# A nanobody interface with phosphoribosyl-ATP pyrophosphatase

The starting design is a 122-residue nanobody that rests its three CDR loops and part of its framework against a largely helical surface of phosphoribosyl-ATP pyrophosphatase from Actinomycetes. All structures and binding outcomes here are computed predictions, not measurements.

Target sequence: MKTFESLFAELSEKAANQTPGSLTVDELGKGTHFIGKKIIEEAGETWIAAEYEGAERTAEEMSQLIYHLQVMMIDRGITLDDIYKNL

Starting design: QVQLVESGGGLVQAGASLRLSCAASGSISSSGIGTMGWYRQAPGKQRELVAAINMNDGKANYADSVKGRFTISRDRAKNMVYLQMNSLKPEDTAVYYCNFFQLTELSISNSWGQGTQVTVSS

Computed backbone of the complex, before any changes:
């Protein structure tokens, strides 16, 4: 079972090792614009799931959104502390 | 910030060789993990990993499409990475970007160069 913190650590390690075949490495390679489009896509799917598809589906879409937010954090060099100090 | 400067691109014929160089400077940490690598972007395509090397231990990774033809190497003292590209094909035509990623307990840095054009004519 992953937490926000353990997921971020895992993704950061994959990025640092440049693991071939990793989705995270692939998206980081495509760059900020691509990652930003994925964020918008997942946010939209979260909204639609909340309106029409129920809590379980909404949580699945939220999990995908969280994943891509963390990829963006890595892309821009944003740490967990950077996020938490603003909450 | 880390600045990256690529050099060595150009126009060559199929079967030729080129060597790319990338120098990293700026806020480079002596602790943690540092990885330098080369990505490429052909017109109308997404940028893709070509080769990467761990600056600490020298372990390299390669895309399948370049294995056996390209070799990545490093000069750890100078924070430089090199890509020797042999047996070049027209499909290797792209802008080649240097990347430097470093991870410490306290920071993440992900830096890209401006790119160098490699054109392989048939």

Residues are numbered sequentially along each chain, without an antibody numbering scheme. In CDR1, Ile33 lies against target Ala16, while Thr35 hydrogen-bonds to that alanine's backbone and touches target Gln18. In CDR2, Ala52 and Asn61 meet target Gln18 and Pro20, respectively. CDR3 sets Phe101 against target Ala15, Ala16 and Ile74, Leu103 against target Ser12 and Ala16, and Ile108 against target Phe8 and Gly77. The framework reaches target Gln18, Gly29 and Lys30.

Each candidate is made from, and compared with, the working design, meaning the best binder so far. Mutations always refer to the binder.

## CDR1 and the surface around target Ala16

The I33K and A60T variant is predicted to bind more avidly than the starting design, and both mutations carry forward. Lys33 trades a nonpolar contact with target Ala16 for packing and a salt bridge with target Glu13. Binder Ile108 gains target Ile74, while binder Asn61 leaves target Pro20. The charge pairing is a plausible contributor, but cannot be separated from Thr60 in CDR2, which makes no lasting contact.

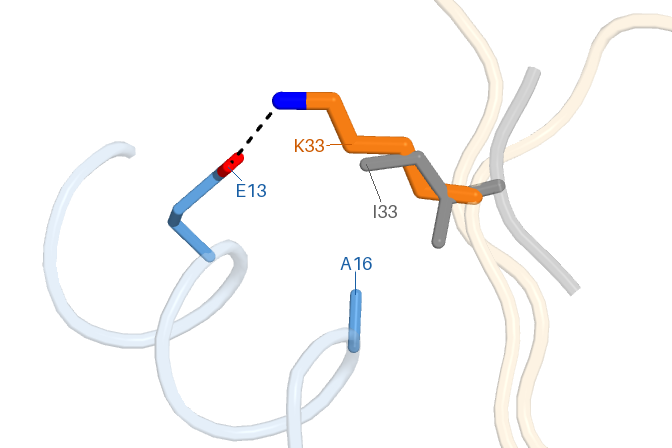
I33K beside target Glu13 and Ala16, with the old side chain gray, the new one orange and target residues blue. Dashes in these pictures mark polar contacts in a single prediction; a bond that most other predictions lack is treated as absent in the text.

A binder with A52R and F101V is a far weaker predicted hit, with no reliable binding pose. Arginine may crowd target Gln18 where alanine fits, and valine probably cannot span target Ala15, Ala16 and Ile74 as the phenyl ring does.

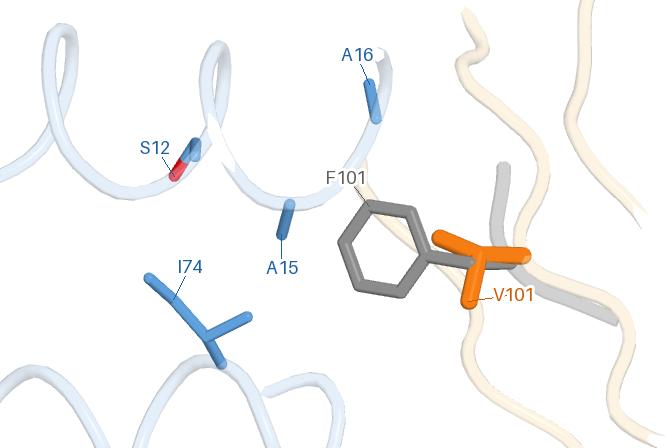
F101V overlaid on the earlier pose, with target Ser12, Ala15, Ala16 and Ile74.

Under A52L and F101W, the interface is expected to become much weaker. Both mutations preserve hydrophobic character but add bulk, beside target Gln18 and the Ala15, Ala16 and Ile74 patch. Space may be limited at either site, though no dependable structure shows which.

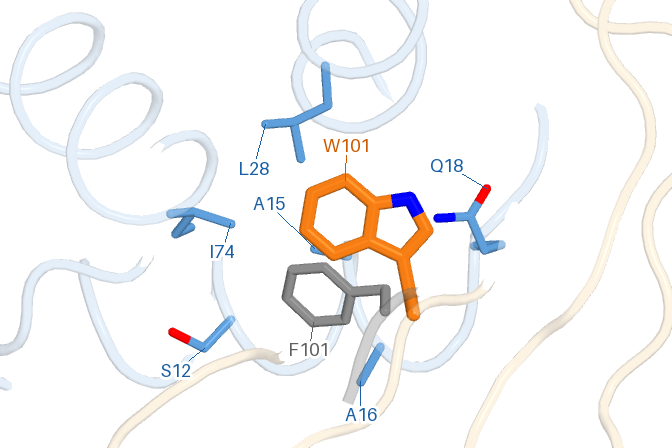
F101W among target Ala15, Ala16, Gln18, Leu28 and Ile74.

## CDR1 and the CDR3 segment near target Thr79

The computed verdict on M36R and L106T is essentially unchanged binding, so neither is kept. Binder position 36 has no stable contact as either residue, and position 106 only grazes target Thr79 in both forms. Binder Ile108 loses target Ile74 at little apparent cost.

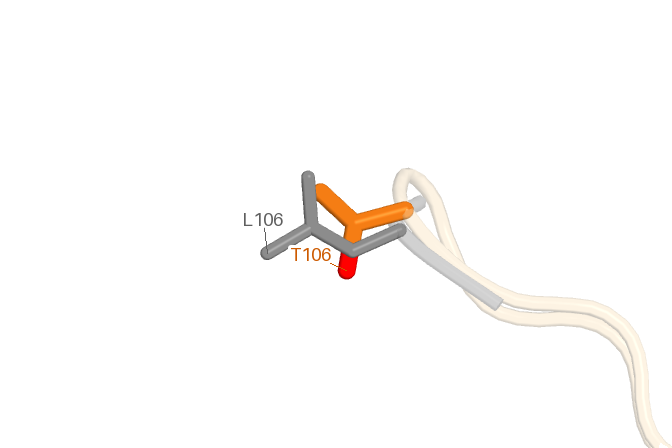
L106T, with no target residue near enough to draw.

The T35R, S107A and I108N variant is predicted to bind far less avidly and cannot be placed reliably. Arginine may disrupt Thr35's hydrogen bond to target Ala16, while asparagine offers a polar amide to nonpolar target Phe8 and Ile74. Binder Ser107, which only brushes target Thr79, has less to lose.

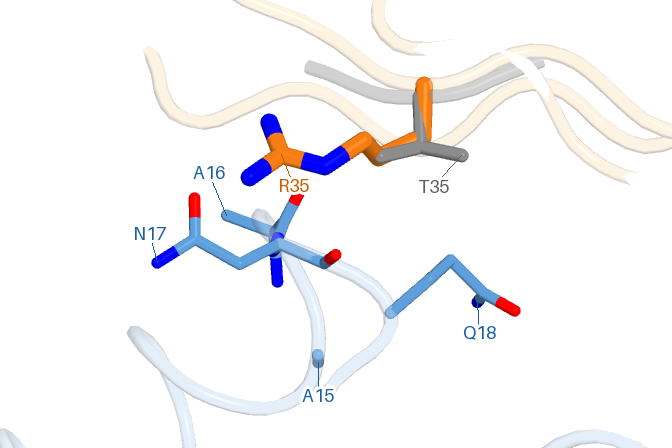
T35R overlaid on the earlier pose, with target Ala15, Ala16, Asn17 and Gln18.

A binder with G34I, N56G and L106T is a stronger predicted hit and becomes the working design. Ile34 and Gly56 make no persistent contact, and Thr106 still skims target Thr79. The benefit may be indirect: binder Lys33 shifts its packing from target Glu13 to Ala16, keeps its salt bridge and adds a hydrogen bond to target Asn17. Framework Leu49 also gains target Pro20.

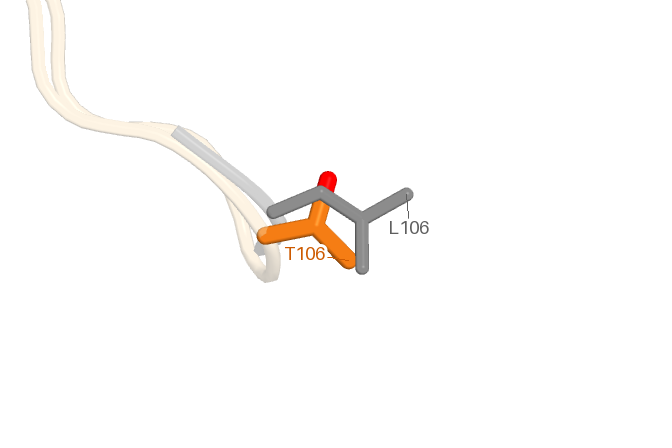
L106T in close-up, with no target residue within drawing range.

## Contacts along target Ser12 to Pro20

Under N99T, F101Y and L103I, the modelled interface becomes much weaker, leaving no trustworthy pose. In the working design, Asn99 hydrogen-bonds to target Gln18, which threonine may not reach. Tyrosine brings a hydroxyl to a nonpolar patch, and isoleucine alters the branching against target Ser12 and Ala16.

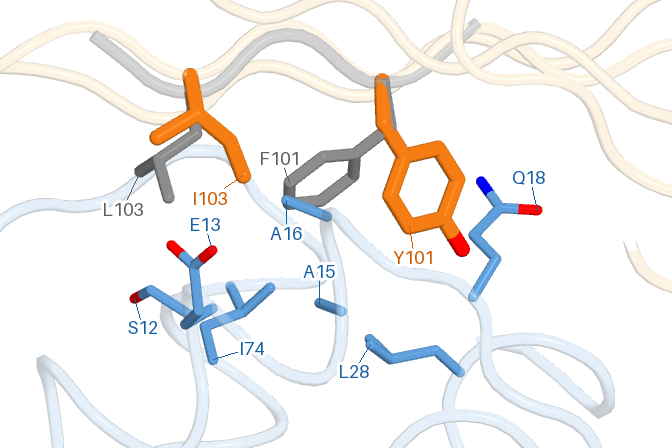
F101Y and L103I overlaid on the earlier pose, with target Ser12, Ala15, Ala16 and Ile74.

The predicted verdict on K33S, N61D and L103Q is greatly reduced binding. Ser33 loses the links to target Glu13 and Asn17. In the working design, Asn61 again touches target Pro20 and also bonds to the target Asn17 backbone; aspartate keeps only the proline contact. Gln103 scarcely reaches the helix that leucine covers. All three losses could contribute.

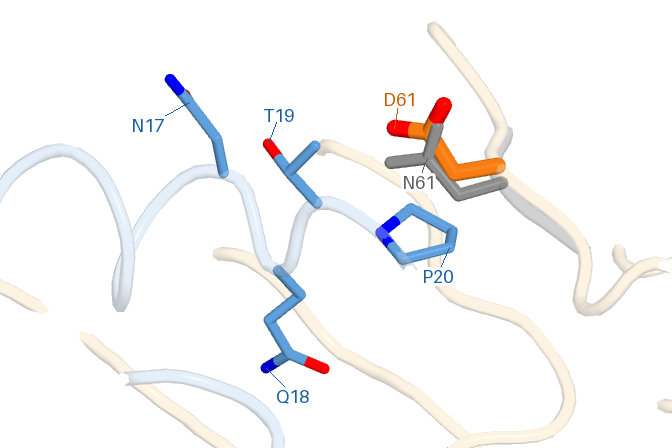
N61D beside target Asn17, Gln18, Thr19 and Pro20.

The K33I and F101S variant is expected to bind far less avidly, and its placement is uncertain. Isoleucine cannot pair with the charge of target Glu13, and small, polar serine would leave target Ala15, Ala16 and Ile74 poorly covered.

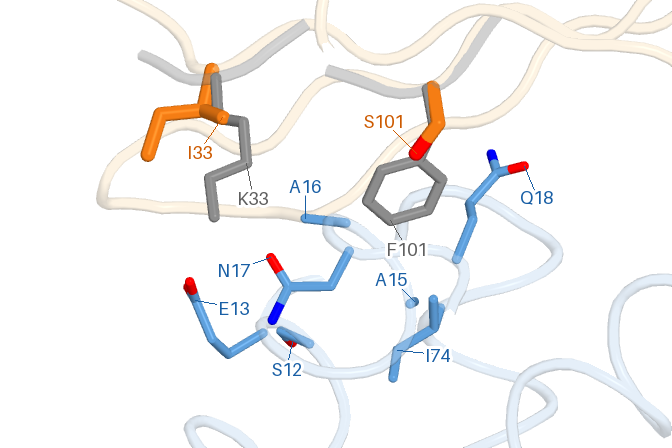
F101S and K33I overlaid on the earlier pose, with target Glu13, Ala15, Ala16 and Ile74.

A binder with K33I, T106L and S109T is a comparable hit by prediction, and the working design stays. Ile33 retains target Ala16 but loses the salt bridge and hydrogen bond, while binder positions 106 and 109 remain peripheral. The lysine's polar contacts thus seem dispensable here, which points to F101S as the previous candidate's main liability.

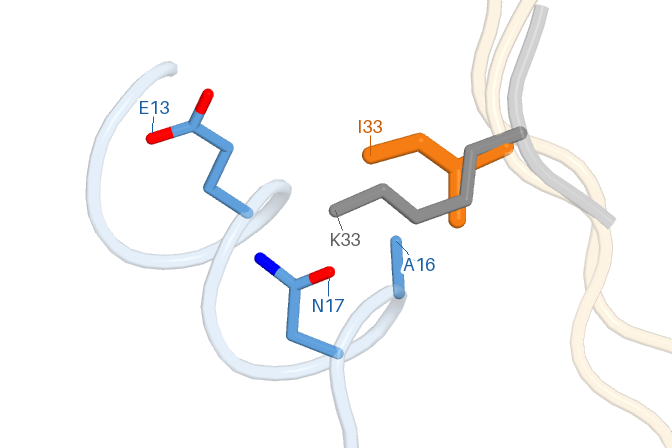
K33I beside target Glu13, Ala16 and Asn17.

## CDR3 between target Phe8 and Gln18

Under N99D and I108L, the interface is predicted to weaken sharply, with no settled pose. Aspartate adds a charge and removes a hydrogen-bond donor beside target Gln18. Leucine keeps isoleucine's size but changes its shape against target Phe8 and Gly77. Either change could be responsible.

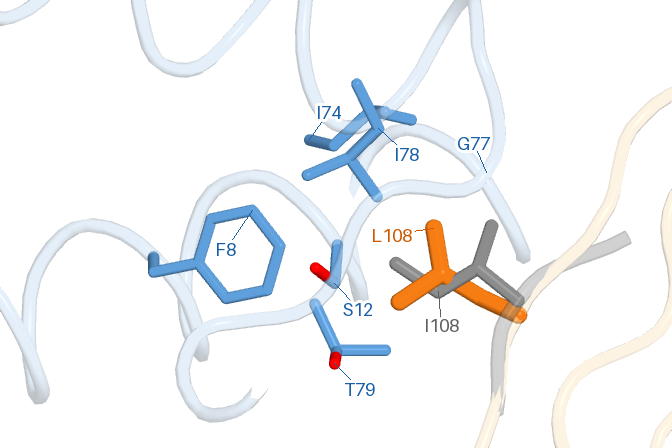
I108L overlaid on the earlier pose, with target Phe8, Ile74 and Gly77.

The modelled verdict on N61T, F101W and L103F is much poorer binding, without a reliable complex. Two enlarged side chains may compete for room over target Ala16, and threonine may miss the bond to the target Asn17 backbone.

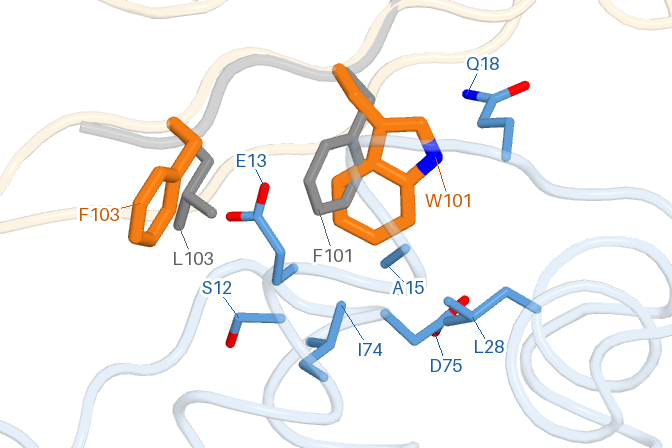
F101W and L103F overlaid on the earlier pose, with target Ser12, Ala15 and Ile74.

The L103D and I108L variant is predicted to bind far less avidly and has no dependable pose. Burying a carboxylate against target Ser12 and Ala16 would be costly. I108L again changes the shape facing target Phe8, but its own effect remains unresolved.

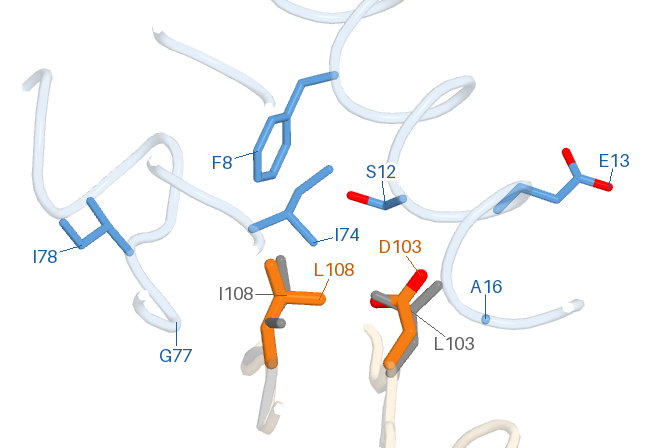
I108L and L103D with target Phe8, Ser12, Ala16 and Gly77.

A binder with T35L, T106Y and I108V is a much weaker computed hit, and its geometry is uncertain. Leucine lacks threonine's hydroxyl for bonding to the target Ala16 backbone, valine offers less surface to target Phe8, and tyrosine adds bulk at the interface edge.

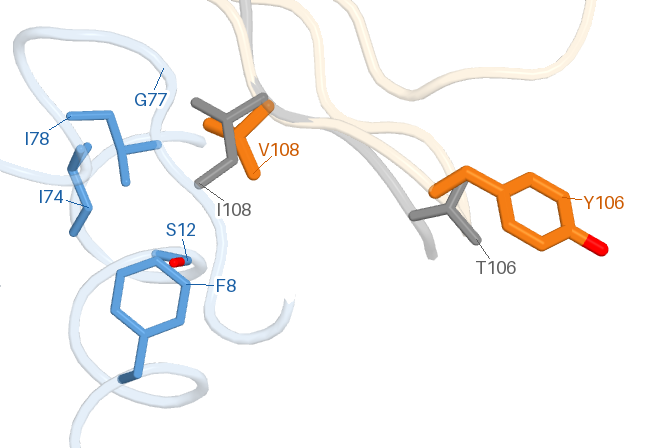
I108V and T106Y overlaid on the earlier pose, with target Phe8, Ile74 and Gly77.

Under N99T, F101T and L103R, the interface is expected to be far weaker, and no convincing pose emerges. The mutations probably disturb the bond to target Gln18 while replacing the hydrophobic cover over target Ala16 with polar and charged groups.

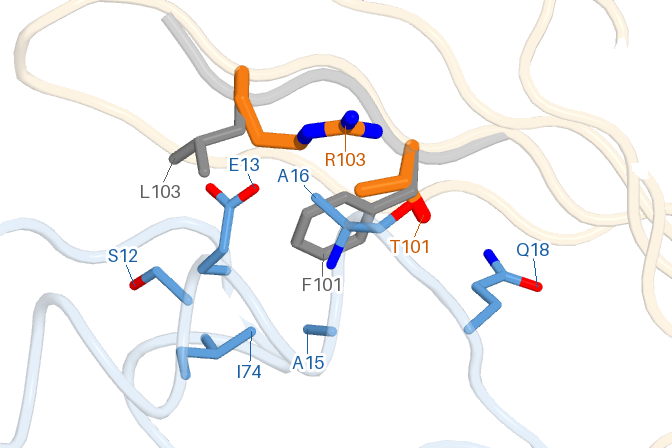
F101T and L103R overlaid on the earlier pose, with target Ser12, Ala16, Gln18 and Ile74.

The computed verdict on K33S, F101L and L103R is sharply reduced binding, again without a secure pose. Serine cannot form the salt bridge to target Glu13, leucine may underfill the ring's site at target Ile74, and arginine seems ill suited to packing against target Ala16.

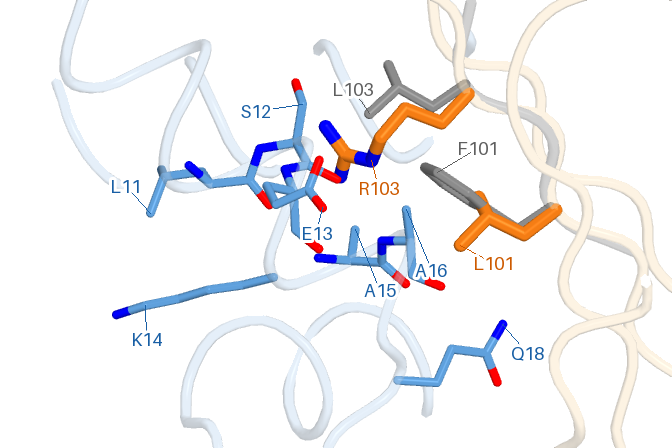
F101L and L103R overlaid on the earlier pose, with target Ser12, Glu13, Ala15 and Ala16.

## The target loop from Gln18 to Pro20

The S29L, N61G and S109T variant is predicted to bind more avidly, and all three mutations carry forward. Gly61 gives up the bond to target Asn17 and only grazes target Pro20. Binder positions 29 and 109 make no lasting contact before or after. The contacts do not explain this gain.

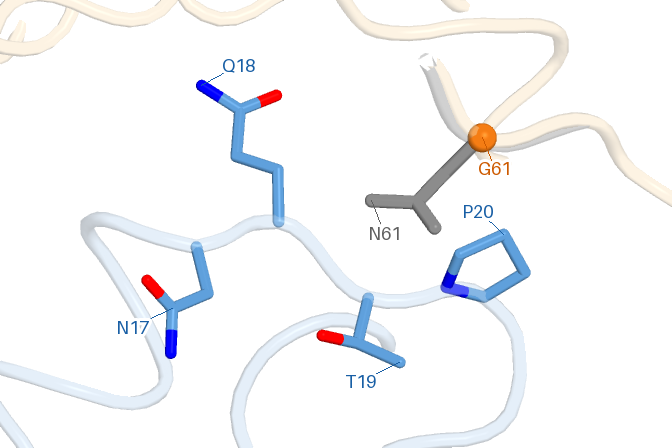
N61G beside target Asn17, Gln18, Thr19 and Pro20.

A binder with G37H, N99Y and F101L is a far weaker predicted hit that cannot be positioned with confidence. Histidine and tyrosine may crowd target Gln18, which binder Gly37 brushes and binder Asn99 hydrogen-bonds to. Leucine also removes the aromatic ring facing target Ile74.

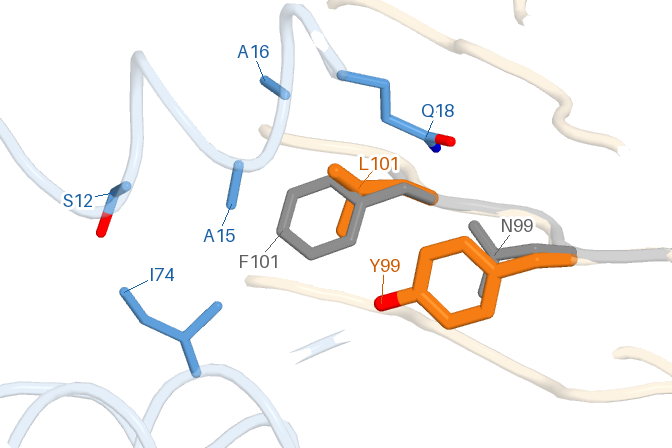
F101L and N99Y overlaid on the earlier pose, with target Ala15, Ala16, Gln18 and Ile74.

## The whole interface

The best design carries S29L, I33K, G34I, N56G, A60T, N61G, L106T and S109T. It is predicted to bind far better than the start, with a confidently modelled interface.

Final design: QVQLVESGGGLVQAGASLRLSCAASGSILSSGKITMGWYRQAPGKQRELVAAINMGDGKTGYADSVKGRFTISRDRAKNMVYLQMNSLKPEDTAVYYCNFFQLTETSITNSWGQGTQVTVSS

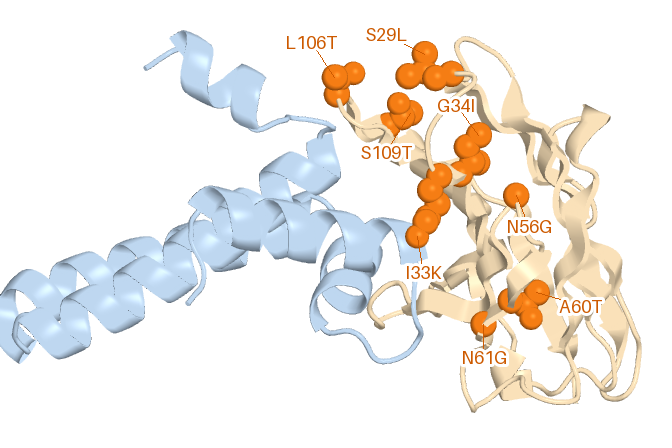
The final complex, with the target pale blue, the binder pale orange and side chains that differ from the start as orange spheres.

The predictions favor closely fitted hydrophobic side chains in CDR3: Phe101 on target Ala15, Ala16 and Ile74, Leu103 on target Ser12 and Ala16, and Ile108 on target Phe8, Ile74 and Gly77. Around target Gln18, they favor small binder Ala52, a hydrogen bond from binder Asn99, and binder Thr35 bonded to the nearby target Ala16 backbone. Every candidate altering these positions fares far worse, although none is mutated alone.

Binder Tyr39, Arg47 and Asn110 add hydrogen bonds to target Gln18 and the target Gly29 and Asp75 backbones, respectively, but alternatives are untested. Binder Lys33 complements target Glu13 and Asn17, though isoleucine appears tolerated.

The predicted gains come from combined mutations at or beyond the interface edge. At its center, the predictions argue against added bulk around target Gln18, polar or charged groups on the hydrophobic patch, and changes to the size or branching of the CDR3 side chains that cover it.